Interviewer: The target is the phage gp6-like head-tail connector protein: MTPELLKYCKILLRQAKTEAFDEEIKSLIDACLLDLRISGVEKLDDELIKRAVGIYVKAHFGSENPDRDGLIECYTALKIHLALSEKYGDELPHEKISGN

The starting antibody Fv is: VH: EVQLVESGGGLVQPGGSLRLSCAASGFTFRLYIMNWVRQAPGKGLEWVGEIKGKEAGYTTHYAESVKGRFTISRDDSKNSLYLQMNSLKTEDTAVYYCARIGYDSTYFGSLEITLDPWGQGTTVTVSS VL: DIVMTQTPLSLSVTPGQPASISCKSSQSLVRSSGNTYLNWVLQKPGQSPQRLIYEVSNRFSGVPDRFSGSGSGTDFTLKISRVEAEDVGVYYCMQRGKLSTFGQGTKLEIK

This is the structural model for those sequences.
């Protein structure tokens, strides 16, 4: 979790002018980053990672969110793309050779 | 209900071309990696290739047996996946399935991914 | 390219008896994260393939608990503790990477 991620997520949640929810938002960011890492997303310092974190945090922030199911689908789909990508994902040693 | 329906199969001569389509419904197609898998008569499953979504730049990967001859594409506005098959050979005779990279969320921190669902298939016969 | 080798290619089992299917990869499937994307797929007669096991040992929802997967590295096993008539079909192991590959399939029949 970085100060930049917290700022981004606070803007996304329209909480930029308050610190009242900072601990909840930080906890959600940390949970997302852990989920990505365990799922095989190894590069965690990029704009697509920031977008994935934003989607996750938006899905889980607060008690009632009519968009939650759709946001979780978007997050899961993005996580799968990241984990299976050359740039962000884990690797088999023998897959480093280019394939089409 | 999540559904995939292939079409465009038929009889074609060696060296010919054919374009298969896969119509998707019941899910947000643009979010998913899509695959083609084929099955020759009396044989096992053979992975043909895949295409990623927009967020991954629509990148494609192909099995060596079809590389250079087959092209996978998608049109997210039409919820459709395509397989363009050129320079067809008799060994390309098969039922062609489209399949989605699906998942079964039971635990965070895991990719519970497989090919799910599969379409019912479309038959391509390459014969002189 | 990773080759997946299944044994046996055909298996005839009396109902209620166990079945075991082996799958061996030409190289380790353990990724740098520690994940192993080894799946099992079932194709029943006259049907499209369907999911069964993901990541070596995990059943998809709706899959009976008589199915179990195990293994590591290059050696994997699918076991059915008590075969039922509805289990008839062809079982495939599949490795998932940038390039995916299937085993040859194991046809399960009832004696």
């Amino acid at each position: 979790m970085t100060p930049e991620l917290l700022k981004y997520c606070k803007i996304l949640l329209r909480q930029a002018k308050t610190e009242a929810f900072d601990e909840e938002i930080k906890s959600l960011i940390d949970a997302c980053l852990l989920d990505l890492r365990i799922s095989g997303v190894e590069k965690l310092d990029d704009e697509l990672i920031k977008r994935a974190v934003g989607i996750y945090v938006k899905a889980h922030f607060g008690s009632e969110n009519p968009d939650r199911d759709g946001l979780i689908e978007c997050y899961t789909a993005l996580k799968i793309h990241l984990a299976l990508s050359e740039k962000y994902g884990d690797e088999l040693p023998h897959e480093k050779i280019s394939g089409n | 209900e999540v559904q995939l329906v292939e079409s465009g199969g038929g009889l074609v001569q060696p060296g010919g071309s054919l374009r298969l389509s896969c119509a998707a419904s019941g899910f947000t197609f643009r979010l998913y990696i899509m695959n083609w898998v084929r099955q020759a008569p009396g044989k096992g499953l053979e992975w043909v290739g895949e295409i990623k979504g927009k967020e991954a730049g629509y990148t494609t990967h192909y099995a060596e047996s079809v590389k250079g001859r087959f092209t996978i594409s998608r049109d997210d506005s039409k919820n459709s996946l395509y397989l363009q098959m050129n320079s067809l050979k008799t060994e390309d005779t098969a039922v062609y399935y489209c399949a989605r990279i699906g998942y079964d969320s039971t635990y965070f921190g895991s990719l519970e991914i497989t090919l799910d669902p599969w379409g019912q298939g479309t038959t391509v016969t390459v014969s002189s | 390219d990773i080759v997946m080798t299944q044994t046996p290619l055909s298996l005839s089992v009396t109902p209620g008896q166990p079945a075991s299917i082996s799958c061996k990869s030409s190289q380790s499937l353990v990724r740098s994260s520690g994940n192993t994307y080894l799946n099992w797929v079932l194709q029943k007669p006259g049907q499209s393939p369907q999911r069964l096991i993901y990541e070596v040992s995990n059943r998809f929802s709706g899959v009976p608990d008589r199915f179990s997967g195990s293994g590591s590295g290059t050696d994997f096993t699918l076991k059915i503790s008590r075969v039922e008539a509805e289990d008839v079909g062809v079982y495939y192991c599949m490795q998932r990477g940038k390039l995916s590959t299937f085993g040859q399939g194991t046809k399960l029949e009832i004696k």

Designer: All structures and binding changes here are computed predictions, not laboratory measurements.

Interviewer: With each chain numbered sequentially, H: and L: marking heavy and light, and target residues unprefixed, is H:Leu111→Tyr/L:Lys98→Met neutral for binding?

Designer: No, it's predicted to be very detrimental. H:Tyr111 gains a hydrogen bond to the Ser39 backbone but loses Ala83, and L:Met98 cannot keep the salt bridge to Glu86. H:Phe108 also leaves Leu34 and Asp35. Either the bulk or the lost charge could be responsible, and the starting design remains the parent.

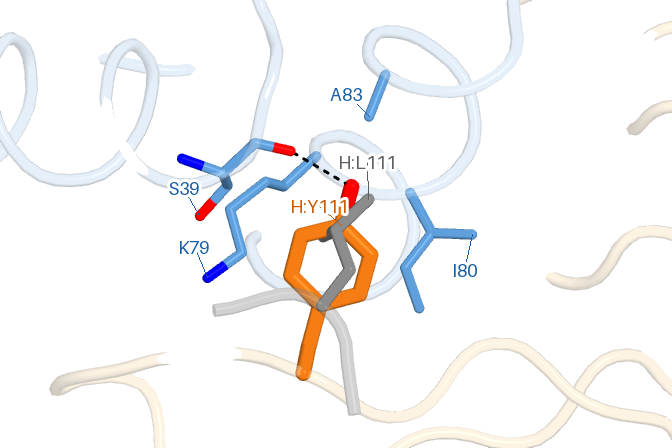
H:Leu111→Tyr beside Ser39, Lys79, Ile80 and Ala83, with the old side chain gray, the new one orange and target residues blue. Here and below, any dashes link polar atoms that lie close in one sampled model; the discussion ignores those that don't recur across predictions.

Interviewer: What does H:Ile101→Phe do to affinity?

Designer: It sharply reduces predicted affinity. The isoleucine only grazes Ile80, and the phenylalanine only grazes Leu84, so the contacts don't explain it. Perhaps the ring disturbs the base of CDR-H3.

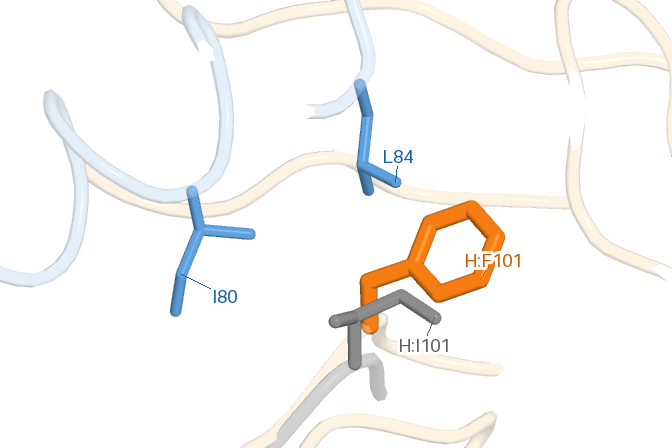
H:Ile101→Phe near Ile80 and Leu84.

Interviewer: Could H:Glu55→Arg/H:Gly109→His weaken the interaction?

Designer: Yes, it's expected to weaken it greatly. In the parent, H:Glu55 pairs with Arg51 and the H:Gly109 backbone hydrogen-bonds to Asp35. The mutant cannot be placed reliably, so repulsion from Arg51 and crowding near Asp35 are only possibilities.

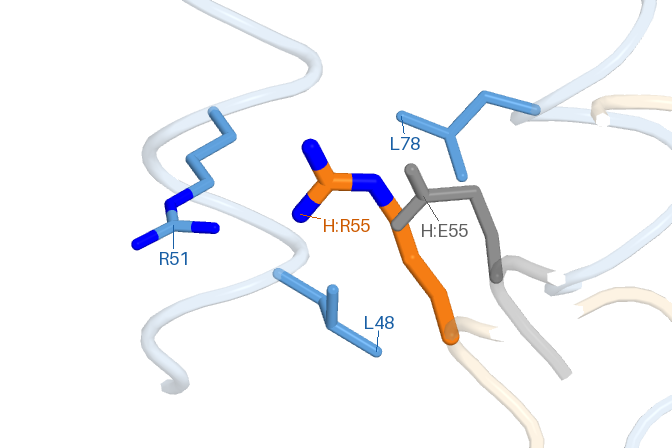
H:Glu55→Arg with Leu48, Arg51 and Leu78.

Interviewer: Is L:Arg31→Lys a neutral change?

Designer: Yes, about neutral in the prediction. Lysine keeps the hydrogen bond to the Asp90 backbone and still lies against Asp90, Glu91 and Leu92. The salt bridges to Asp90 and Glu95 disappear, apparently at little cost. The parent keeps arginine.

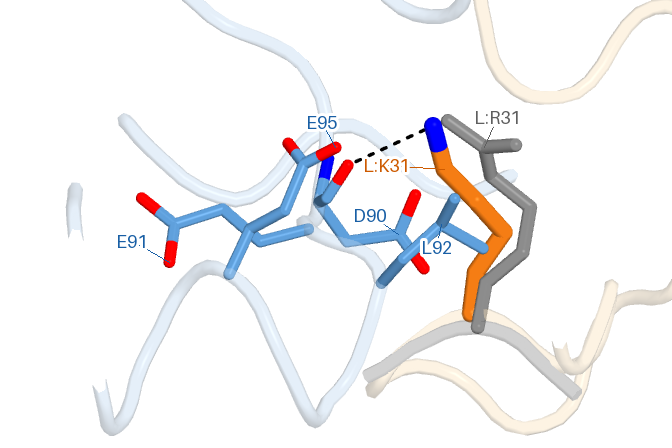
L:Arg31→Lys beside Asp90, Glu91, Leu92 and Glu95.

Interviewer: How does H:Tyr103→Phe/L:Ser32→Arg affect affinity?

Designer: It raises predicted affinity, and this mutant becomes the parent. Without the hydroxyl, H:Phe103 adds Glu73 and Ala77 to its contacts with Thr76 and Ile80. L:Arg32 replaces a hydrogen bond to Glu42 with a salt bridge, although the light chain loses some contact with His94 and Glu95. Closer helix packing and charge pairing may both help, but their contributions can't be separated.

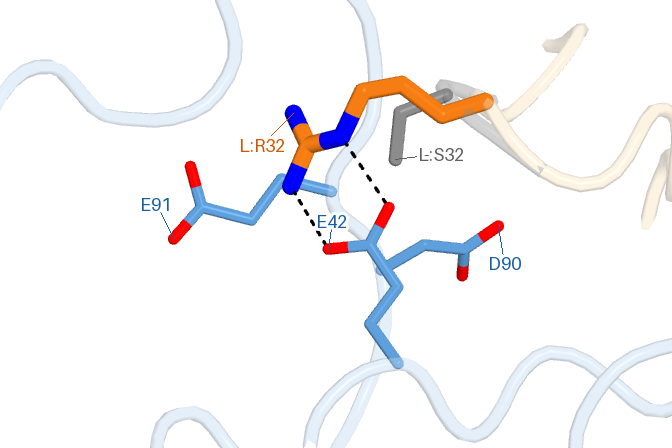
L:Ser32→Arg with Glu42, Asp90 and Glu91.

Interviewer: Could H:Gly109→Pro/L:Arg31→Trp weaken binding?

Designer: Yes, severely, according to the prediction. No dependable bound structure emerges. Proline lacks the backbone NH that glycine can offer Asp35, and tryptophan cannot form a salt bridge with Asp90, so either mutation might be at fault.

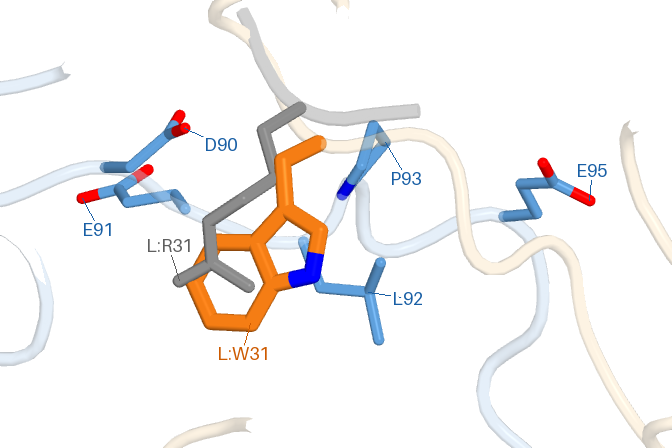
L:Arg31→Trp beside the target loop including Asp90, Glu91 and Leu92.

Interviewer: Is H:Leu31→Lys neutral as far as binding goes?

Designer: No, it's computed to be strongly detrimental. The leucine rests on Glu73 and Cys74, while the mutant's placement is uncertain. I infer that this spot suits nonpolar packing, despite the nearby negative charge.

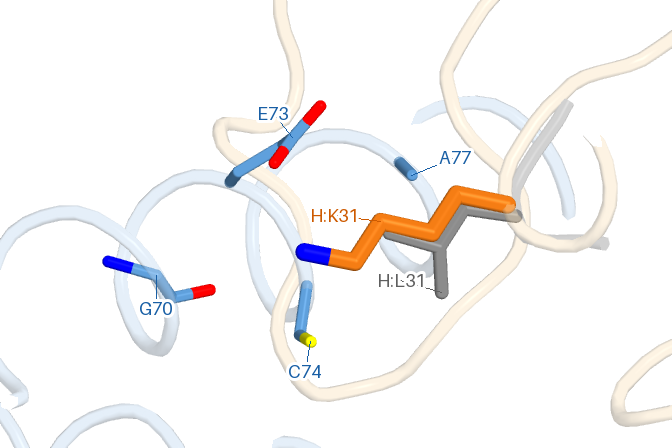
H:Leu31→Lys overlaid on the parent's pose, with Gly70, Glu73, Cys74 and Ala77.

Interviewer: What does H:Lys52→Phe do to affinity?

Designer: It raises modelled affinity and is carried into the parent. Phenylalanine keeps the lysine's contacts with His81 and Leu84 and adds Ser85, though H:Ala56 loses touch with His81. The lysine was packing without a salt bridge, so a ring probably does that job better, with no charge to bury.

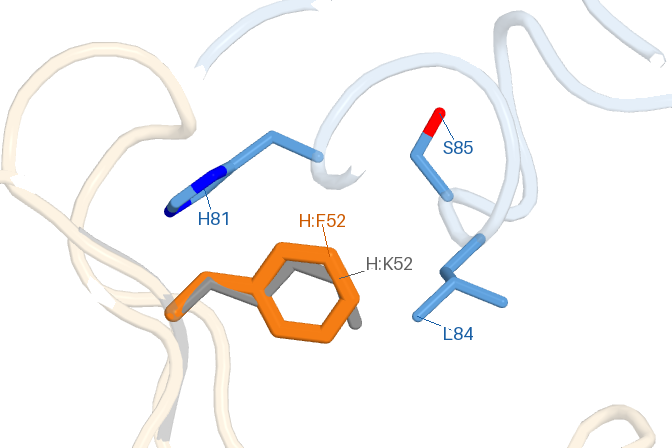
H:Lys52→Phe beside His81, Leu84 and Ser85.

Interviewer: Could H:Gly53→Asp/H:Phe108→Glu weaken the interaction?

Designer: Yes, a large loss is predicted. H:Asp53 touches His81 but lacks the glycine's backbone hydrogen bond to it. H:Glu108 finds no lasting partner where the ring lay against Leu34 and Asp35. A carboxylate seems ill suited beside Asp35, though either loss could matter.

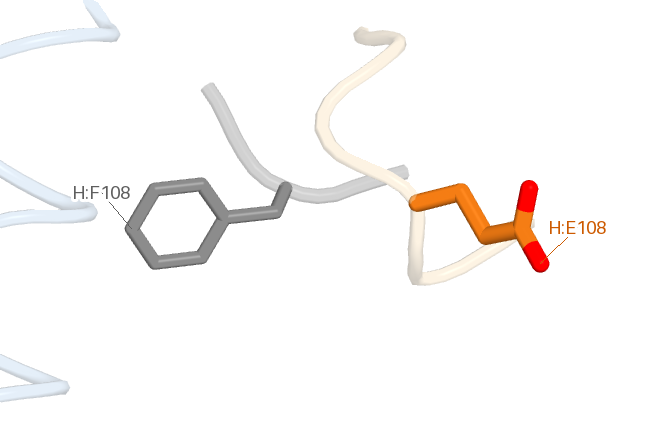
H:Phe108→Glu, with the parent overlaid on the mutant's pose.

Interviewer: Is L:Lys98→Arg a neutral change?

Designer: Yes, it's predicted to be roughly neutral, so lysine stays. In this parent the lysine only brushes Glu86 and Glu95. Arginine contacts both, reaches Ile97, hydrogen-bonds to the Asp90 backbone and forms a salt bridge with Glu91. Why those additions bring no clear gain isn't evident.

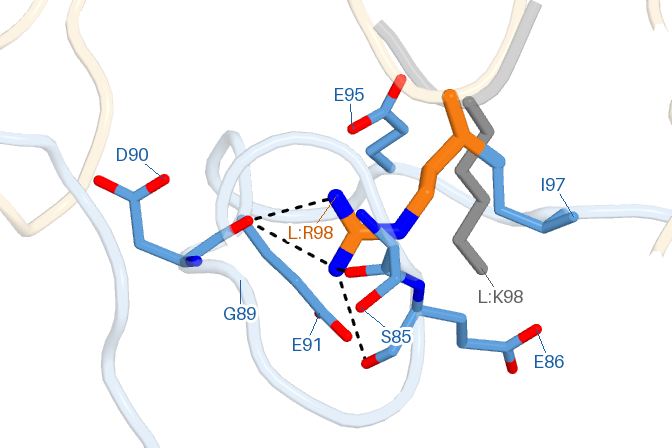
L:Lys98→Arg with Glu86, Asp90, Glu91, Glu95 and Ile97.

Interviewer: What happens to affinity with H:Glu55→Ala/H:Tyr107→Gly?

Designer: Predicted affinity hardly moves, and the parent stands. Alanine gives up the Arg51 salt bridge, while glycine, like the tyrosine, only skims Asp35 and Lys79. H:Phe108 picks up Ile38. The salt bridge looks dispensable, unless something compensates for it.

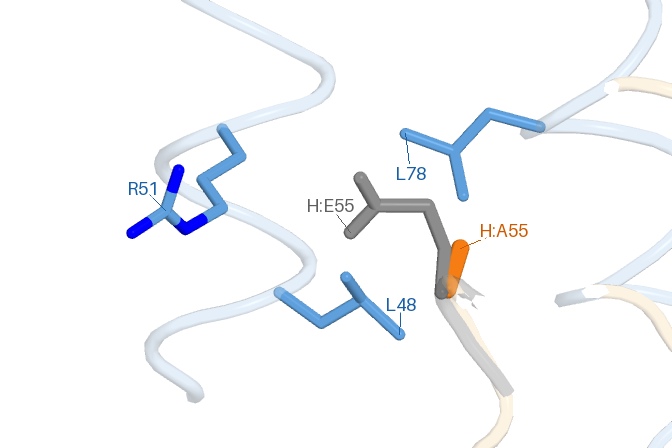
H:Glu55→Ala near Leu48, Arg51 and Leu78.

Interviewer: Could H:Ser105→Lys weaken binding?

Designer: Unlikely; it's expected to stay similar. Serine scarcely reaches Thr76, and lysine has no stable contact. Nearby loop residues gain hydrogen bonds to Thr76, Lys79 and Ser39 without evident benefit, so the mutation isn't kept.

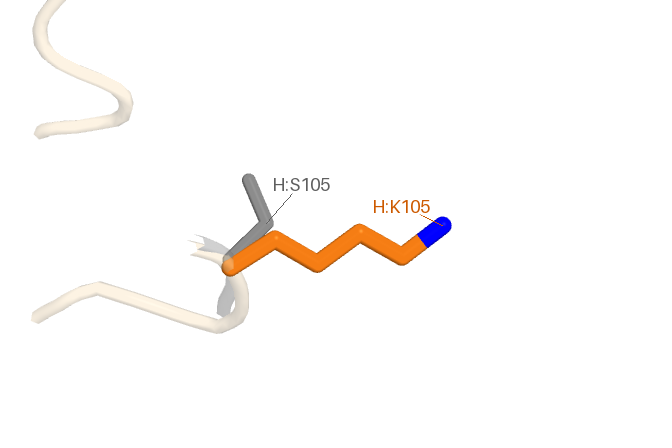
H:Ser105→Lys in close-up.

Interviewer: Is H:Leu111→Asp/L:Tyr37→Ser neutral for binding?

Designer: No, it's detrimental in the prediction. Leucine sits against Ser39, Lys79 and Ile80, whereas aspartate merely grazes Lys79. L:Ser37 loses the tyrosine's hydrogen bond to the Ser39 backbone and its packing against Leu84. Both mutations thin the same area, so neither can be blamed alone.

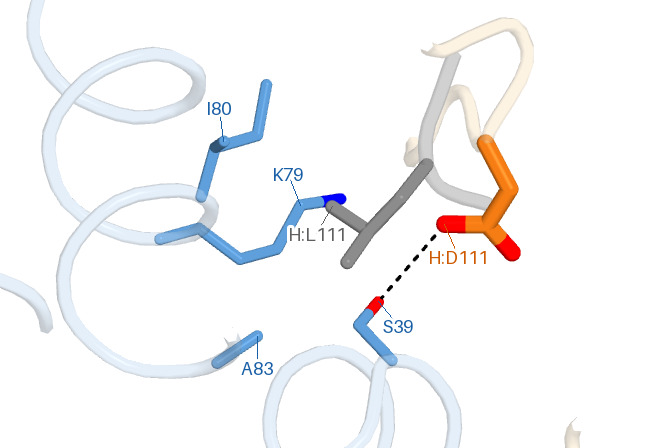
H:Leu111→Asp with Ser39, Lys79, Ile80 and Ala83.

Interviewer: What does H:Glu55→Ala/H:Leu111→Asn do to affinity?

Designer: It leaves computed affinity about the same, and the parent is unchanged. The Arg51 salt bridge goes again. Asparagine retains contact with Ile80 and hydrogen-bonds to the Ser39 backbone, suggesting that this site accepts an uncharged polar residue of roughly leucine's size.

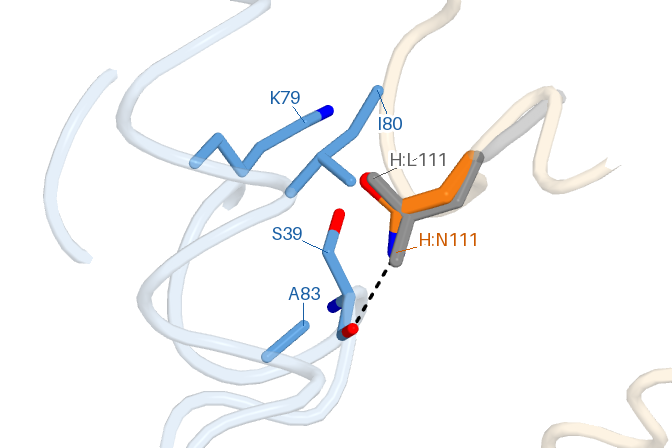
H:Leu111→Asn with Ser39, Lys79, Ile80 and Ala83.

Interviewer: Could H:Tyr107→Gly alone weaken the interaction?

Designer: Unlikely; predicted binding stays similar. Both residues make only marginal contact with Asp35 and Lys79. Tyrosine stays, but its ring seems to contribute little, which suggests that removing it wasn't masking a cost of H:Glu55→Ala earlier.

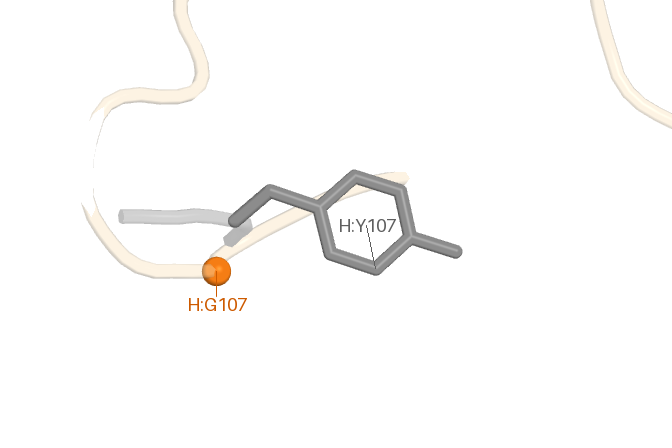
H:Tyr107→Gly in close-up.

Interviewer: Is L:Arg32→Lys a neutral change?

Designer: Yes, about neutral as modelled, so arginine remains. Lysine preserves the Glu42 salt bridge and the backbone hydrogen bond with Glu91, though not the one to Asp90. Either positive side chain appears to serve.

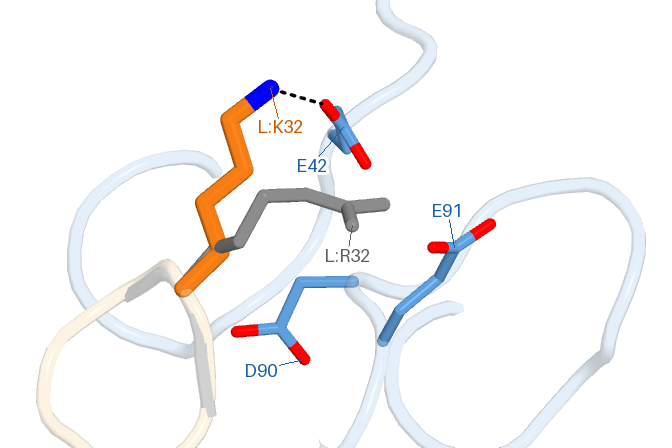
L:Arg32→Lys beside Glu42, Asp90 and Glu91.

Interviewer: Which design comes out best?

Designer: The one carrying H:Lys52→Phe/H:Tyr103→Phe/L:Ser32→Arg. It's predicted to bind far better than the start, with a confidently modelled interface. Its sequence is: VH: EVQLVESGGGLVQPGGSLRLSCAASGFTFRLYIMNWVRQAPGKGLEWVGEIFGKEAGYTTHYAESVKGRFTISRDDSKNSLYLQMNSLKTEDTAVYYCARIGFDSTYFGSLEITLDPWGQGTTVTVSS VL: DIVMTQTPLSLSVTPGQPASISCKSSQSLVRRSGNTYLNWVLQKPGQSPQRLIYEVSNRFSGVPDRFSGSGSGTDFTLKISRVEAEDVGVYYCMQRGKLSTFGQGTKLEIK

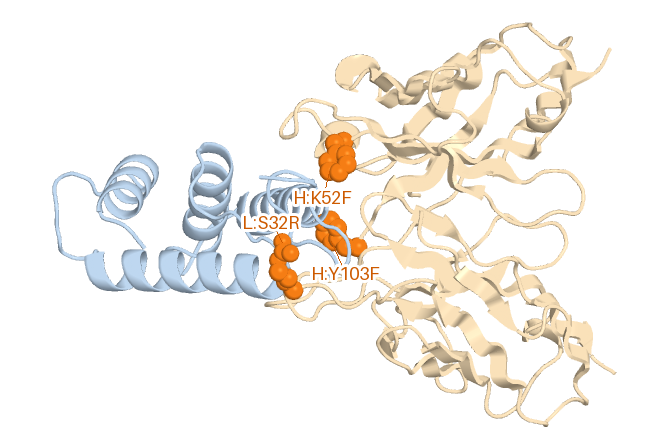
The final complex, with the target pale blue, the binder pale orange and the side chains that differ from the start as orange spheres.

Interviewer: So what does this target want from a binder?

Designer: The predictions favor nonpolar side chains along the helix from Glu73 to Leu84: leucine at H:31, phenylalanine at H:52 and probably phenylalanine at H:103. For the acidic loops they favor arginine or lysine at L:31 and L:32, facing Asp90 and Glu42 respectively.

Less certainly, because the evidence comes from double mutants, they favor a medium-sized, uncharged residue at H:111, the rings of H:Phe108 and L:Tyr37, and glycines at H:53 and H:109, whose backbones bond to His81 and Asp35.

They argue against a bulky ring at H:101 and against putting charge into packing sites. H:55 tolerates alanine, but arginine opposite Arg51 is suspect. The substitutions at H:105 and H:107 make little predicted difference, as do the extra contacts from arginine at L:98.